# Substitutions in an antibody Fv directed at a CDGSH iron-binding domain

The surface covered by this antibody Fv lies on an iron-binding zinc finger CDGSH type domain-containing protein from Nocardioides. It combines nonpolar strand residues, exposed loop backbone and a short helix, with basic side chains scattered among them.

Target sequence: MSTPRPAGGRGEPAGAPSAEETGHPDVILCPGGPMLLRGDHVVTDEDGRRHRTTRPVSAVCRCGKSAIKPWCDGTHKVLPPQARP

Starting heavy and light chains: VH: EVQLVESGGGLVQPGRSLRLSCAASGFTFSNSNMHWVRQAPGKGLEWVSGIFIGGNATGYADSVKGRFTISRDNAKNSLYLQMNSLRAEDTALYYCAKDPLLGYSPDYDPAVWGQGTMVTVSS VL: DIQMTQSPSSVSASVGDRVTITCRATQGVYYELAWYQQKPGKAPKLLIYAAEFLDSGVPSRFSGSGSGTDFTLTISSLQPEDFATYYCQQDYSVPFTFGGGTKVEIK

Predicted complex (target, then binder):
């Protein structure tokens, strides 16, 4: 009943799902909130400084009010809906 | 080791006030969002109040709004909850909690809860 | 305010069982949903943040899924140390409300 897929020449083993097939996006734009980054990234801020992610998921500020830019500090959660990004 | 230690609980009469304290250690307190969460005996968890990194952004549960004030002193690594006009329904174990959310900083700080301080409001 | 409804309120299960707990929000909270474990006499312990990410040191038998309004915590093979009460919490919008809890008991 099971038929193994042929091995691909370009990466993922036969039968292994890709990130897209598992539903685990690398970047999530949260409406009214931050941009979530899954995995390892380097974020260049508006001053040209480079920041490396250190956690399985990281949050980048979109509200403009974080005290720890470029990272989200949760300030968006206390803004009224019309003031959120 | 990251630790949160609550104090200031006790037995008080309705209408009186208490001030809870939470001493923090082992992490950069000034870069953390902090919360008070309470649990009445035999009941579930209820979020009471939160204070964000900037200190001016605060939130309260409707049941405590106008009576409780959250504050922080970053120089002393301390979180406070001033509780005025206490009622019997405020009787609970009060936890101090550090917000676990997301890679906001290159320095990872895990989610941490204290062991709680008991507040009993009764005649 | 966003209300969080957990079901079931309790479940009796045996070691090795798969246990599924659901949490429903009255408004969309996107991915801003956490799961906590609490044992009697202990402070809550974070298990899952942002709906699906395990906190450091949490065993891989725990998993979270869902987005928007419907969320699930799954324990794939229940262990003796997993008998506890589990809470969801939305942290999308103040006040950051908890669900009513789900007590997982030994059968």
């Amino acid at each position: 009943m099971s038929t193994p897929r042929p091995a691909g020449g370009r990466g993922e083993p036969a039968g292994a799902p890709s990130a897209e097939e598992t539903g685990h996006p690398d970047v999530i734009l949260c409406p009214g909130g931050p941009m979530l980054l899954r995995g390892d990234h380097v974020v260049t801020d508006e001053d040209g400084r480079r920041h490396r992610t250190t956690r399985p998921v990281s949050a980048v500020c979109r509200c403009g009010k974080s005290a720890i830019k470029p990272w989200c500090d949760g300030t968006h959660k206390v803004l009224p809906p019309q003031a959120r990004p | 080791e990251v630790q949160l230690v609550e104090s200031g609980g006790g037995l008080v009469q309705p209408g009186r006030s208490l001030r809870l304290s939470c001493a923090a250690s082992g992490f950069t307190f000034s870069n953390s969002n902090m919360h008070w969460v309470r649990q009445a005996p035999g009941k579930g968890l209820e979020w009471v109040s939160g204070i964000f990194i900037g200190g001016n952004a605060t939130g309260y549960a409707d049941s405590v709004k106008g009576r409780f004030t959250i504050s922080r002193d970053n120089a002393k690594n301390s979180l406070y909850l001033q509780m005025n006009s206490l009622r019997a329904e405020d009787t609970a174990l009060y936890y101090c909690a550090k917000d676990p959310l997301l890679g906001y900083s290159p320095d990872y700080d895990p989610a941490v809860w204290g062991q709680g301080t008991m507040v009993t409001v009764s005649s | 305010d966003i209300q969080m409804t957990q079901s079931p309120s309790s479940v009796s299960a045996s070691v090795g069982d798969r246990v599924t707990i659901t949490c429903r929000a009255t408004q969309g909270v996107y991915y801003e949903l956490a799961w906590y474990q609490q044992k009697p006499g202990k402070a809550p312990k974070l298990l899952i943040y942002a709906a699906e990410f395990l906190d450091s040191g949490v065993p891989s038998r725990f998993s979270g899924s869902g987005s928007g309004t419907d969320f699930t915590l799954t324990i794939s093979s229940l262990q003796p140390e997993d008998f506890a009460t589990y809470y969801c919490q939305q942290d999308y919008s103040v006040p950051f409300t908890f669900g009513g809890g789900t007590k997982v008991e030994i059968k």

All structures and effects on binding were computed rather than measured. Residues are numbered sequentially along each chain, and those labelled heavy or light belong to the antibody.

Initially, heavy CDR-H2 lay against target D73, G74 and V78, while CDR-H3 reached target T54, R55, A59 and I68. The light chain covered target I28, P31, R38, V57 and K77. Each candidate was made from, and compared with, the best design so far, called the reference.

## Heavy Y104->H / light Y31->E

According to the prediction, this variant bound the target worse than the reference, and it was dropped. Heavy Y104 had rested on target A59 and I68, and light Y31 on target I28. Smaller or charged replacements may have suited these nonpolar partners poorly, but the candidate could not be placed reliably enough to tell.

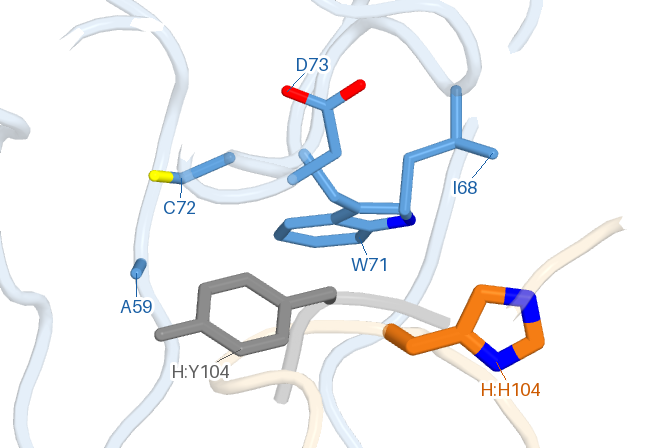
Heavy Y104->H near target A59, I68 and W71, with the old side chain gray, the new one orange and target residues blue. In every panel, a dashed line is a polar contact in that particular model; the description keeps to bonds found in a majority of the models.

## Heavy G103->A / S105->R

This pair likely left complex formation about unchanged. Both original CDR-H3 residues had only grazed the target. Heavy A103 formed a backbone hydrogen bond to target R55, and heavy R105 lay against target I68. The added contacts brought no evident benefit, and the reference was kept.

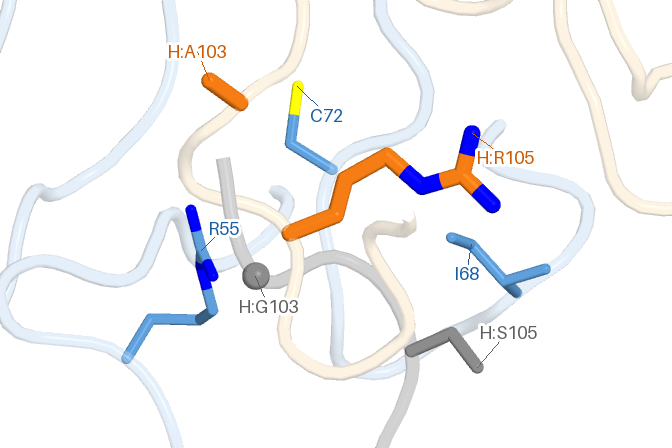
Heavy G103->A / S105->R near target R55, I68 and C72, with the old binder overlaid on the new pose.

## Heavy P100->N / Y104->W

Predicted binding after these substitutions was about the same, so neither was retained. Heavy position 100 made no stable contact in either form. The larger ring of heavy W104 kept target A59 and exchanged I68 for P34, L36 and C72, while light F53 gained target P56. One nonpolar arrangement apparently served about as well as another.

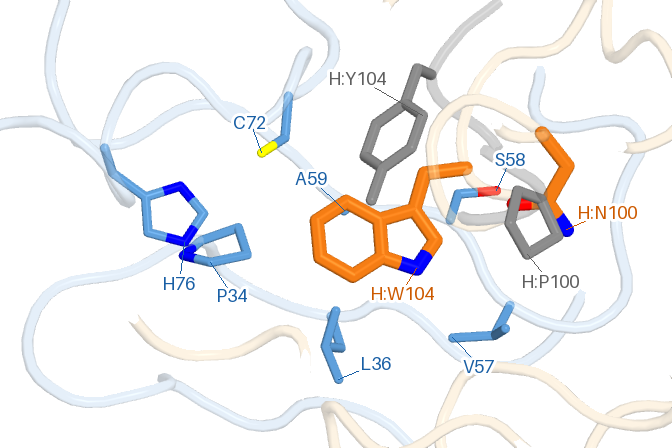
Heavy Y104->W / P100->N with target P34, L36, A59 and C72.

## Heavy G54->S / G55->E / A57->R

The variant was predicted to bind better and became the reference. Heavy G54 had lacked a lasting contact, whereas serine hydrogen-bonded to the backbone of target K65 and touched T75. Heavy A57 had just reached target V78, whereas arginine lay along T75, V78 and L79. Heavy I53 also gained target A67, and position 55 remained uninvolved.

The wider coverage by CDR-H2 probably outweighed the proximity of heavy R57 to the like charge of target K65, although no single substitution could be credited.

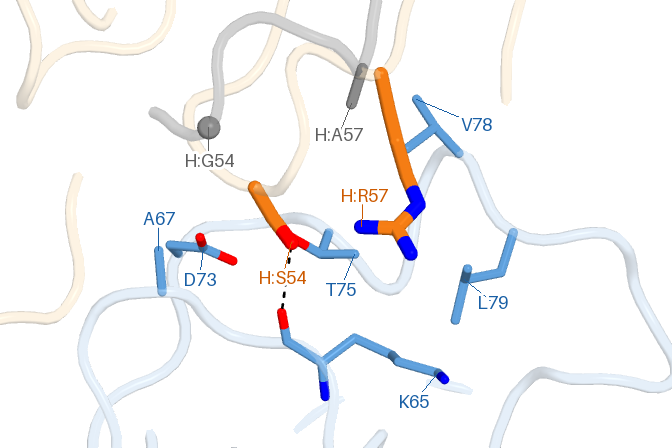
Heavy A57->R / G54->S with target K65, T75, V78 and L79.

## Heavy Y104->N / Y108->F

These substitutions likely disfavored complex formation and were discarded. Heavy Y104 had been lying on target A59 and C72. Asparagine instead hydrogen-bonded to target T54 and the R52 backbone, and touched T53 and W71. Heavy F108 preserved the packing on target R55.

Nearby, heavy L101 gained a backbone hydrogen bond to target R55, but heavy P106 lost its bond to target T54 and its contact with W71. This rearrangement or the missing hydroxyl at heavy 108 could have been responsible.

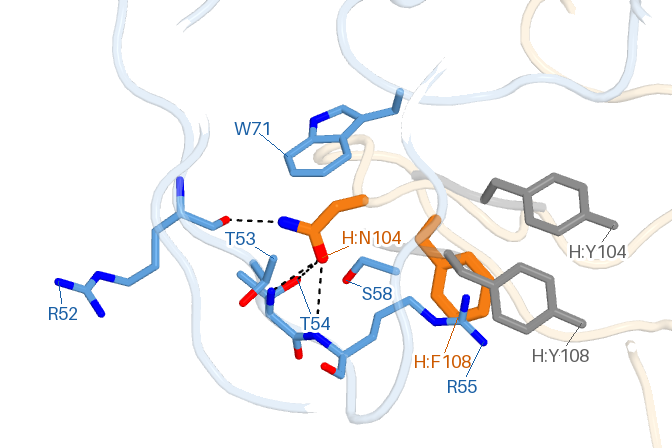
Heavy Y104->N / Y108->F near target R52, T54, R55 and W71, with the old binder overlaid on the new pose.

## Light Y49->H / E52->D

Modelled binding was weaker, and the reference stood. Light Y49, a framework residue, had hydrogen-bonded to target R55 and covered V57, but histidine sustained neither contact. Light E52 had formed a salt bridge with target R38, whereas aspartate merely brushed H24. Heavy P106 also lost its bond to target T54. Both replacements were shorter, suggesting that reach mattered even where charge was conserved.

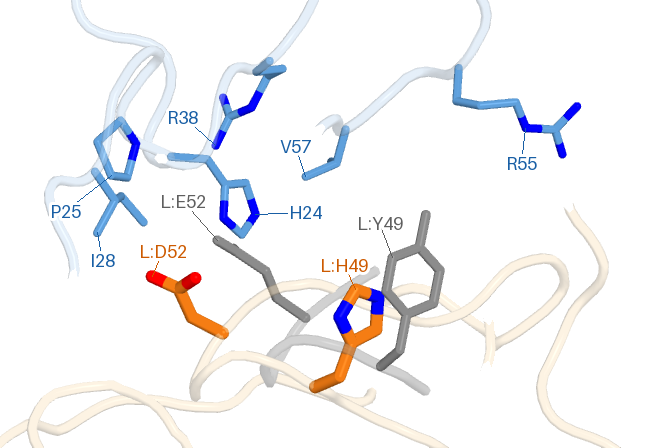
Light E52->D / Y49->H with target H24, R38, R55 and V57.

## Heavy S54->I / L101->Y / light Y49->H

The prediction placed this candidate far below the reference, and it was rejected. No dependable pose emerged, so the cause remained uncertain. Isoleucine lacked the hydroxyl that heavy S54 had offered the target K65 backbone. Tyrosine added bulk where heavy L101 had skimmed target K77, and the light Y49 side chain serving target R55 and V57 was again removed.

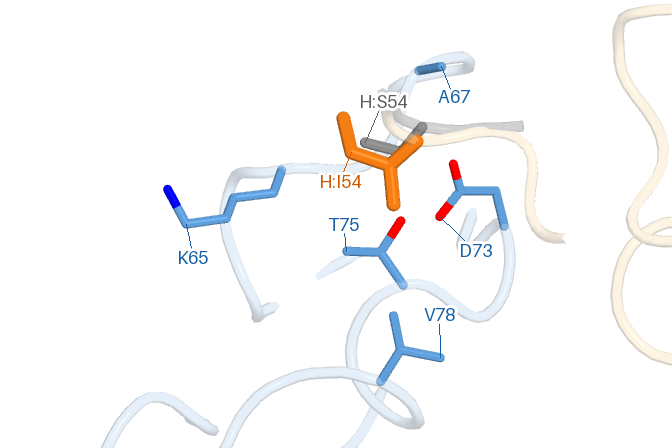
Heavy S54->I near target K65, A67 and T75.

## Heavy I53->T / S105->D

This pair likely hindered complex formation and was not kept. Heavy T53 traded the isoleucine's packing on target A67 and D73 for a hydrogen bond to D73. Heavy position 105 remained marginal, now just reaching target T54.

The pose shifted, giving heavy L101, L102 and Y104 new contacts with target I68, A59 and T54, respectively. Heavy P106, however, lost target T54 and W71, and heavy Y108 lost target R55. The gains apparently did not compensate.

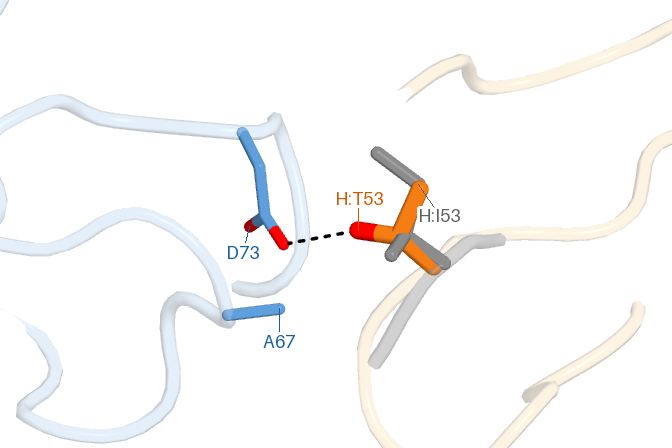
Heavy I53->T with target A67 and D73.

## Heavy Y104->F / light Y31->F

Binding without these tyrosine hydroxyls was computed to be weaker, so the reference remained. Heavy F104 lay on target W71 instead of A59 and C72. Light F31 still covered target I28, but light Y92 lost its packing on target R84. Preserving the rings had not preserved the interface, though the contacts did not reveal which hydroxyl mattered.

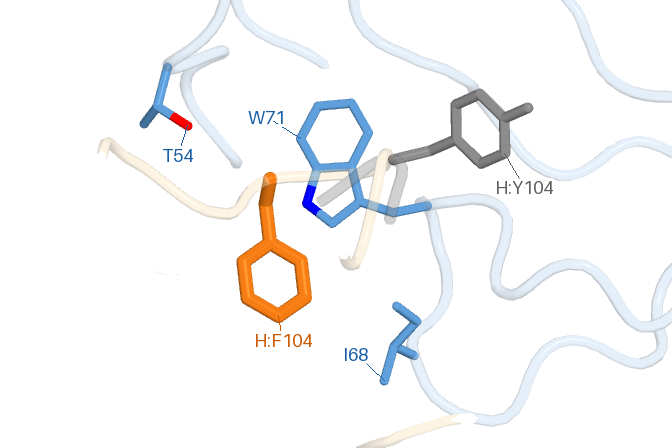
Heavy Y104->F near target T54, I68 and W71, with the old binder overlaid on the new pose.

## Heavy S54->G / Y104->S / light F53->Y

According to the prediction, this variant bound worse, and it was set aside. Restoring glycine at heavy 54 removed the bond to the target K65 backbone and the contact with T75. Heavy S104 exchanged packing on target A59 and C72 for a backbone hydrogen bond to T54. Light Y53 hydrogen-bonded to target R38, which phenylalanine had packed against, while keeping V57 and adding P56.

Light S93 gained a bond to target R84 as light Y92 left it, and heavy P106 lost target T54 and W71. The new polar contacts seemingly fell short of replacing those surrendered.

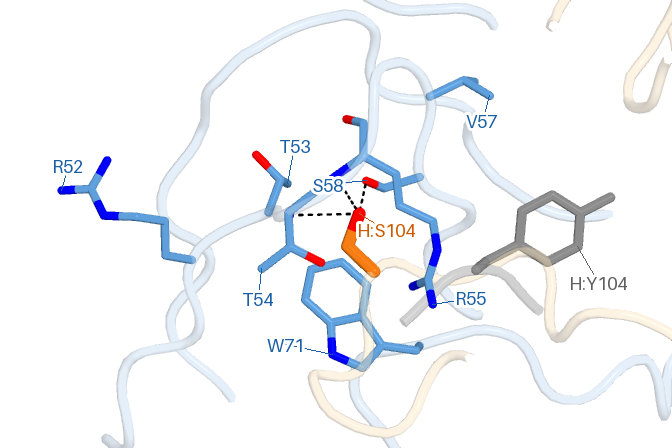
Heavy Y104->S near target T54, R55 and W71, with the old binder overlaid on the new pose.

## Heavy D99->E / light L33->F

These substitutions likely favored complex formation by a large margin, and the candidate became the reference. Neither position touched the target consistently, before or after. Elsewhere, light Y31 gained target C30 and light V94 formed a backbone-to-backbone hydrogen bond with target K77, while heavy P106 lost its bond to target T54. The larger side chains may have repositioned the loops from behind, but direct contacts did not explain the size of the gain.

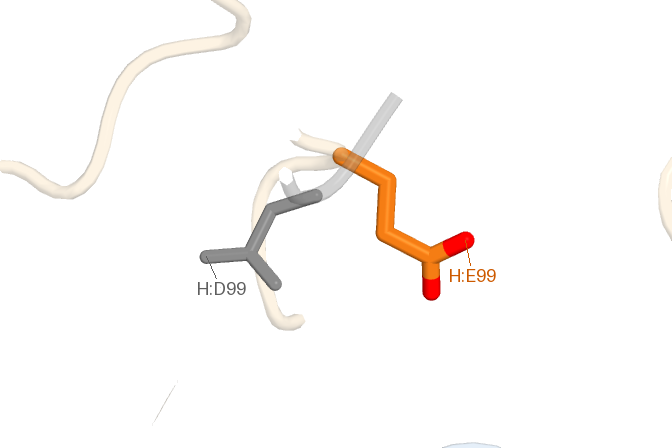
Heavy D99->E, with no target residue close enough to be drawn.

## Light Y30->F / D91->T

Predicted binding weakened, and both substitutions were discarded. Light F30 covered target P31 as tyrosine had. Light T91 retained the backbone hydrogen bond to target K77 but could not replace the aspartate's salt bridge, and light V94 lost target K77 and V78. Removal of the charge was the likelier cause, although it was not tested alone.

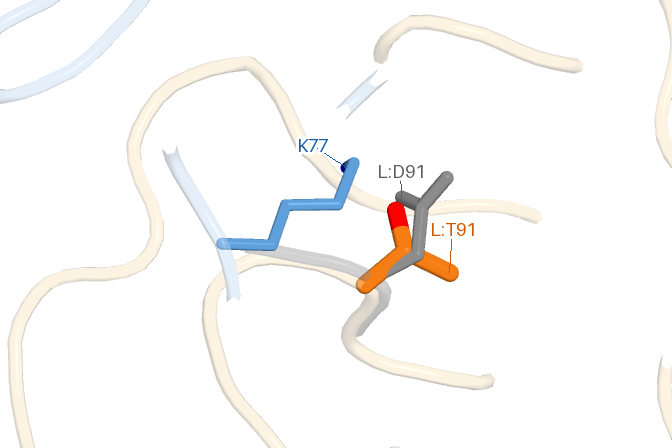
Light D91->T with target K77.

## Heavy Y104->F / light E32->L

This variant was predicted to bind worse than the reference and was dropped. Heavy position 104 packed on target W71 with either ring. Light E32 had hydrogen-bonded to and packed against target H76 while forming a salt bridge with K77, whereas leucine only grazed P34 and H76. Light Y31 also lost target C30. Heavy E99 picked up a salt bridge to target K77, but this apparently did not make up for the missing light-chain carboxylate.

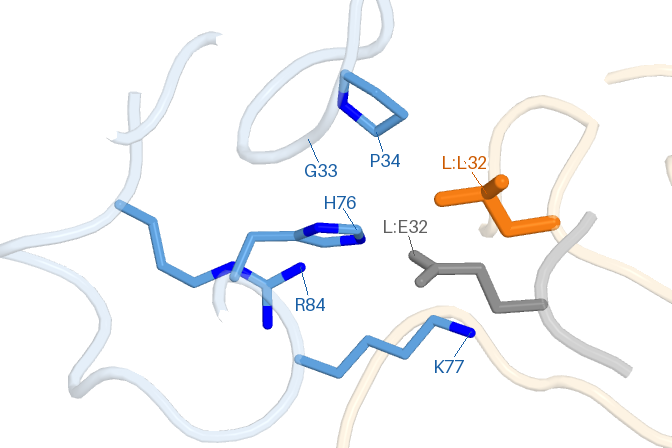
Light E32->L with target P34, H76, K77 and R84.

## Heavy L102->A / G103->Y

This pair likely had little effect on complex formation, and the reference was unchanged. Both original residues had loosely bordered target V57 and A59. In a shifted pose, heavy A102 had no regular partner, heavy Y103 brushed target C72 and K77, and heavy P106 regained its bond to target T54. This stretch of CDR-H3 appeared tolerant of redistributed bulk.

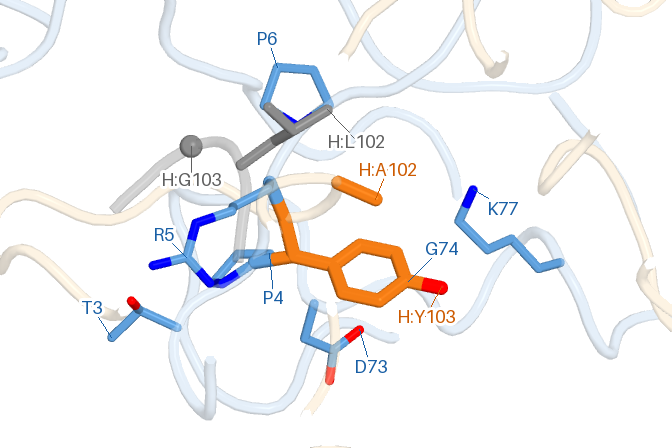
Heavy G103->Y / L102->A near target D73, G74 and K77, with the old binder overlaid on the new pose.

## Heavy P100->K / Y104->N

Modelled binding was stronger, and the candidate became the reference. Heavy position 100 still had no stable target contact. Heavy N104 kept the tyrosine's contact with target W71, added packing on T54, and hydrogen-bonded to W71 and the R52 backbone. Heavy L102 settled on target S58 and paired its backbone with A59, while heavy Y108 gained target I68.

Asparagine had earlier accompanied a predicted loss, in a different background and alongside heavy Y108->F. Its value therefore seemed to depend on context, and removing the proline may have helped the loop accommodate it.

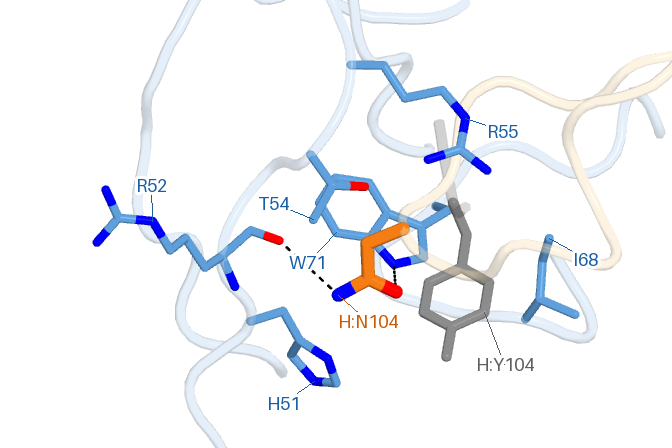
Heavy Y104->N with target R52, T54 and W71.

## The resulting design

The best design overall carried heavy G54->S / G55->E / A57->R / D99->E / P100->K / Y104->N and light L33->F. Its interface was confidently modelled, and its predicted binding was far better than that of the starting Fv.

Final heavy and light chains: VH: EVQLVESGGGLVQPGRSLRLSCAASGFTFSNSNMHWVRQAPGKGLEWVSGIFISENRTGYADSVKGRFTISRDNAKNSLYLQMNSLRAEDTALYYCAKEKLLGNSPDYDPAVWGQGTMVTVSS VL: DIQMTQSPSSVSASVGDRVTITCRATQGVYYEFAWYQQKPGKAPKLLIYAAEFLDSGVPSRFSGSGSGTDFTLTISSLQPEDFATYYCQQDYSVPFTFGGGTKVEIK

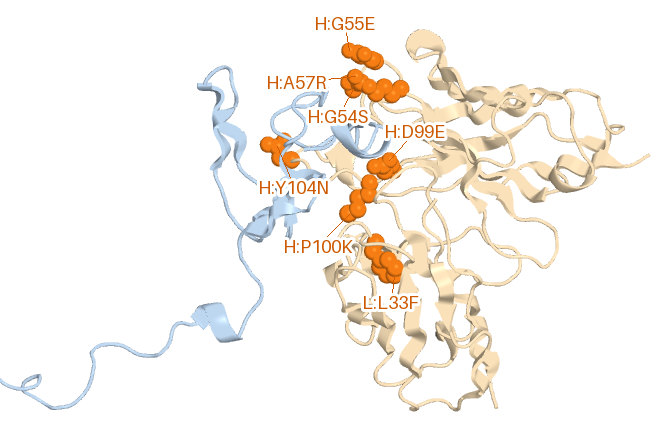
The final complex, with the target pale blue, the binder pale orange and side chains that differ from the start as orange spheres.

## What the target asks of a binder

The predictions favored acidic side chains facing the target's basic ones: light E32 and D91 at target K77, light E52 at target R38 and, in the final model, heavy D109 at target R55. Aromatic residues supplied much of the packing, with light Y30 on target P31, light Y31 on target I28, light Y49 and F53 on target V57, heavy F52 on target V78 and heavy Y108 on target I68.

The favored CDR-H2 combined nonpolar heavy I53, a small hydrogen-bond donor at heavy 54 and a long side chain at heavy 57 across target T75 and V78. In CDR-H3, asparagine at heavy 104 suited target R52 and W71 when accompanied by heavy K100. Positions without direct contacts also deserved attention, since heavy E99 and light F33 together produced the largest predicted step forward.

Because substitutions were always combined, the cautions remain inferences. The predictions argued against neutralizing light E32 or D91, shortening light Y49 or E52, giving up the heavy S54 hydroxyl, and assuming that phenylalanine could stand in for an interface tyrosine.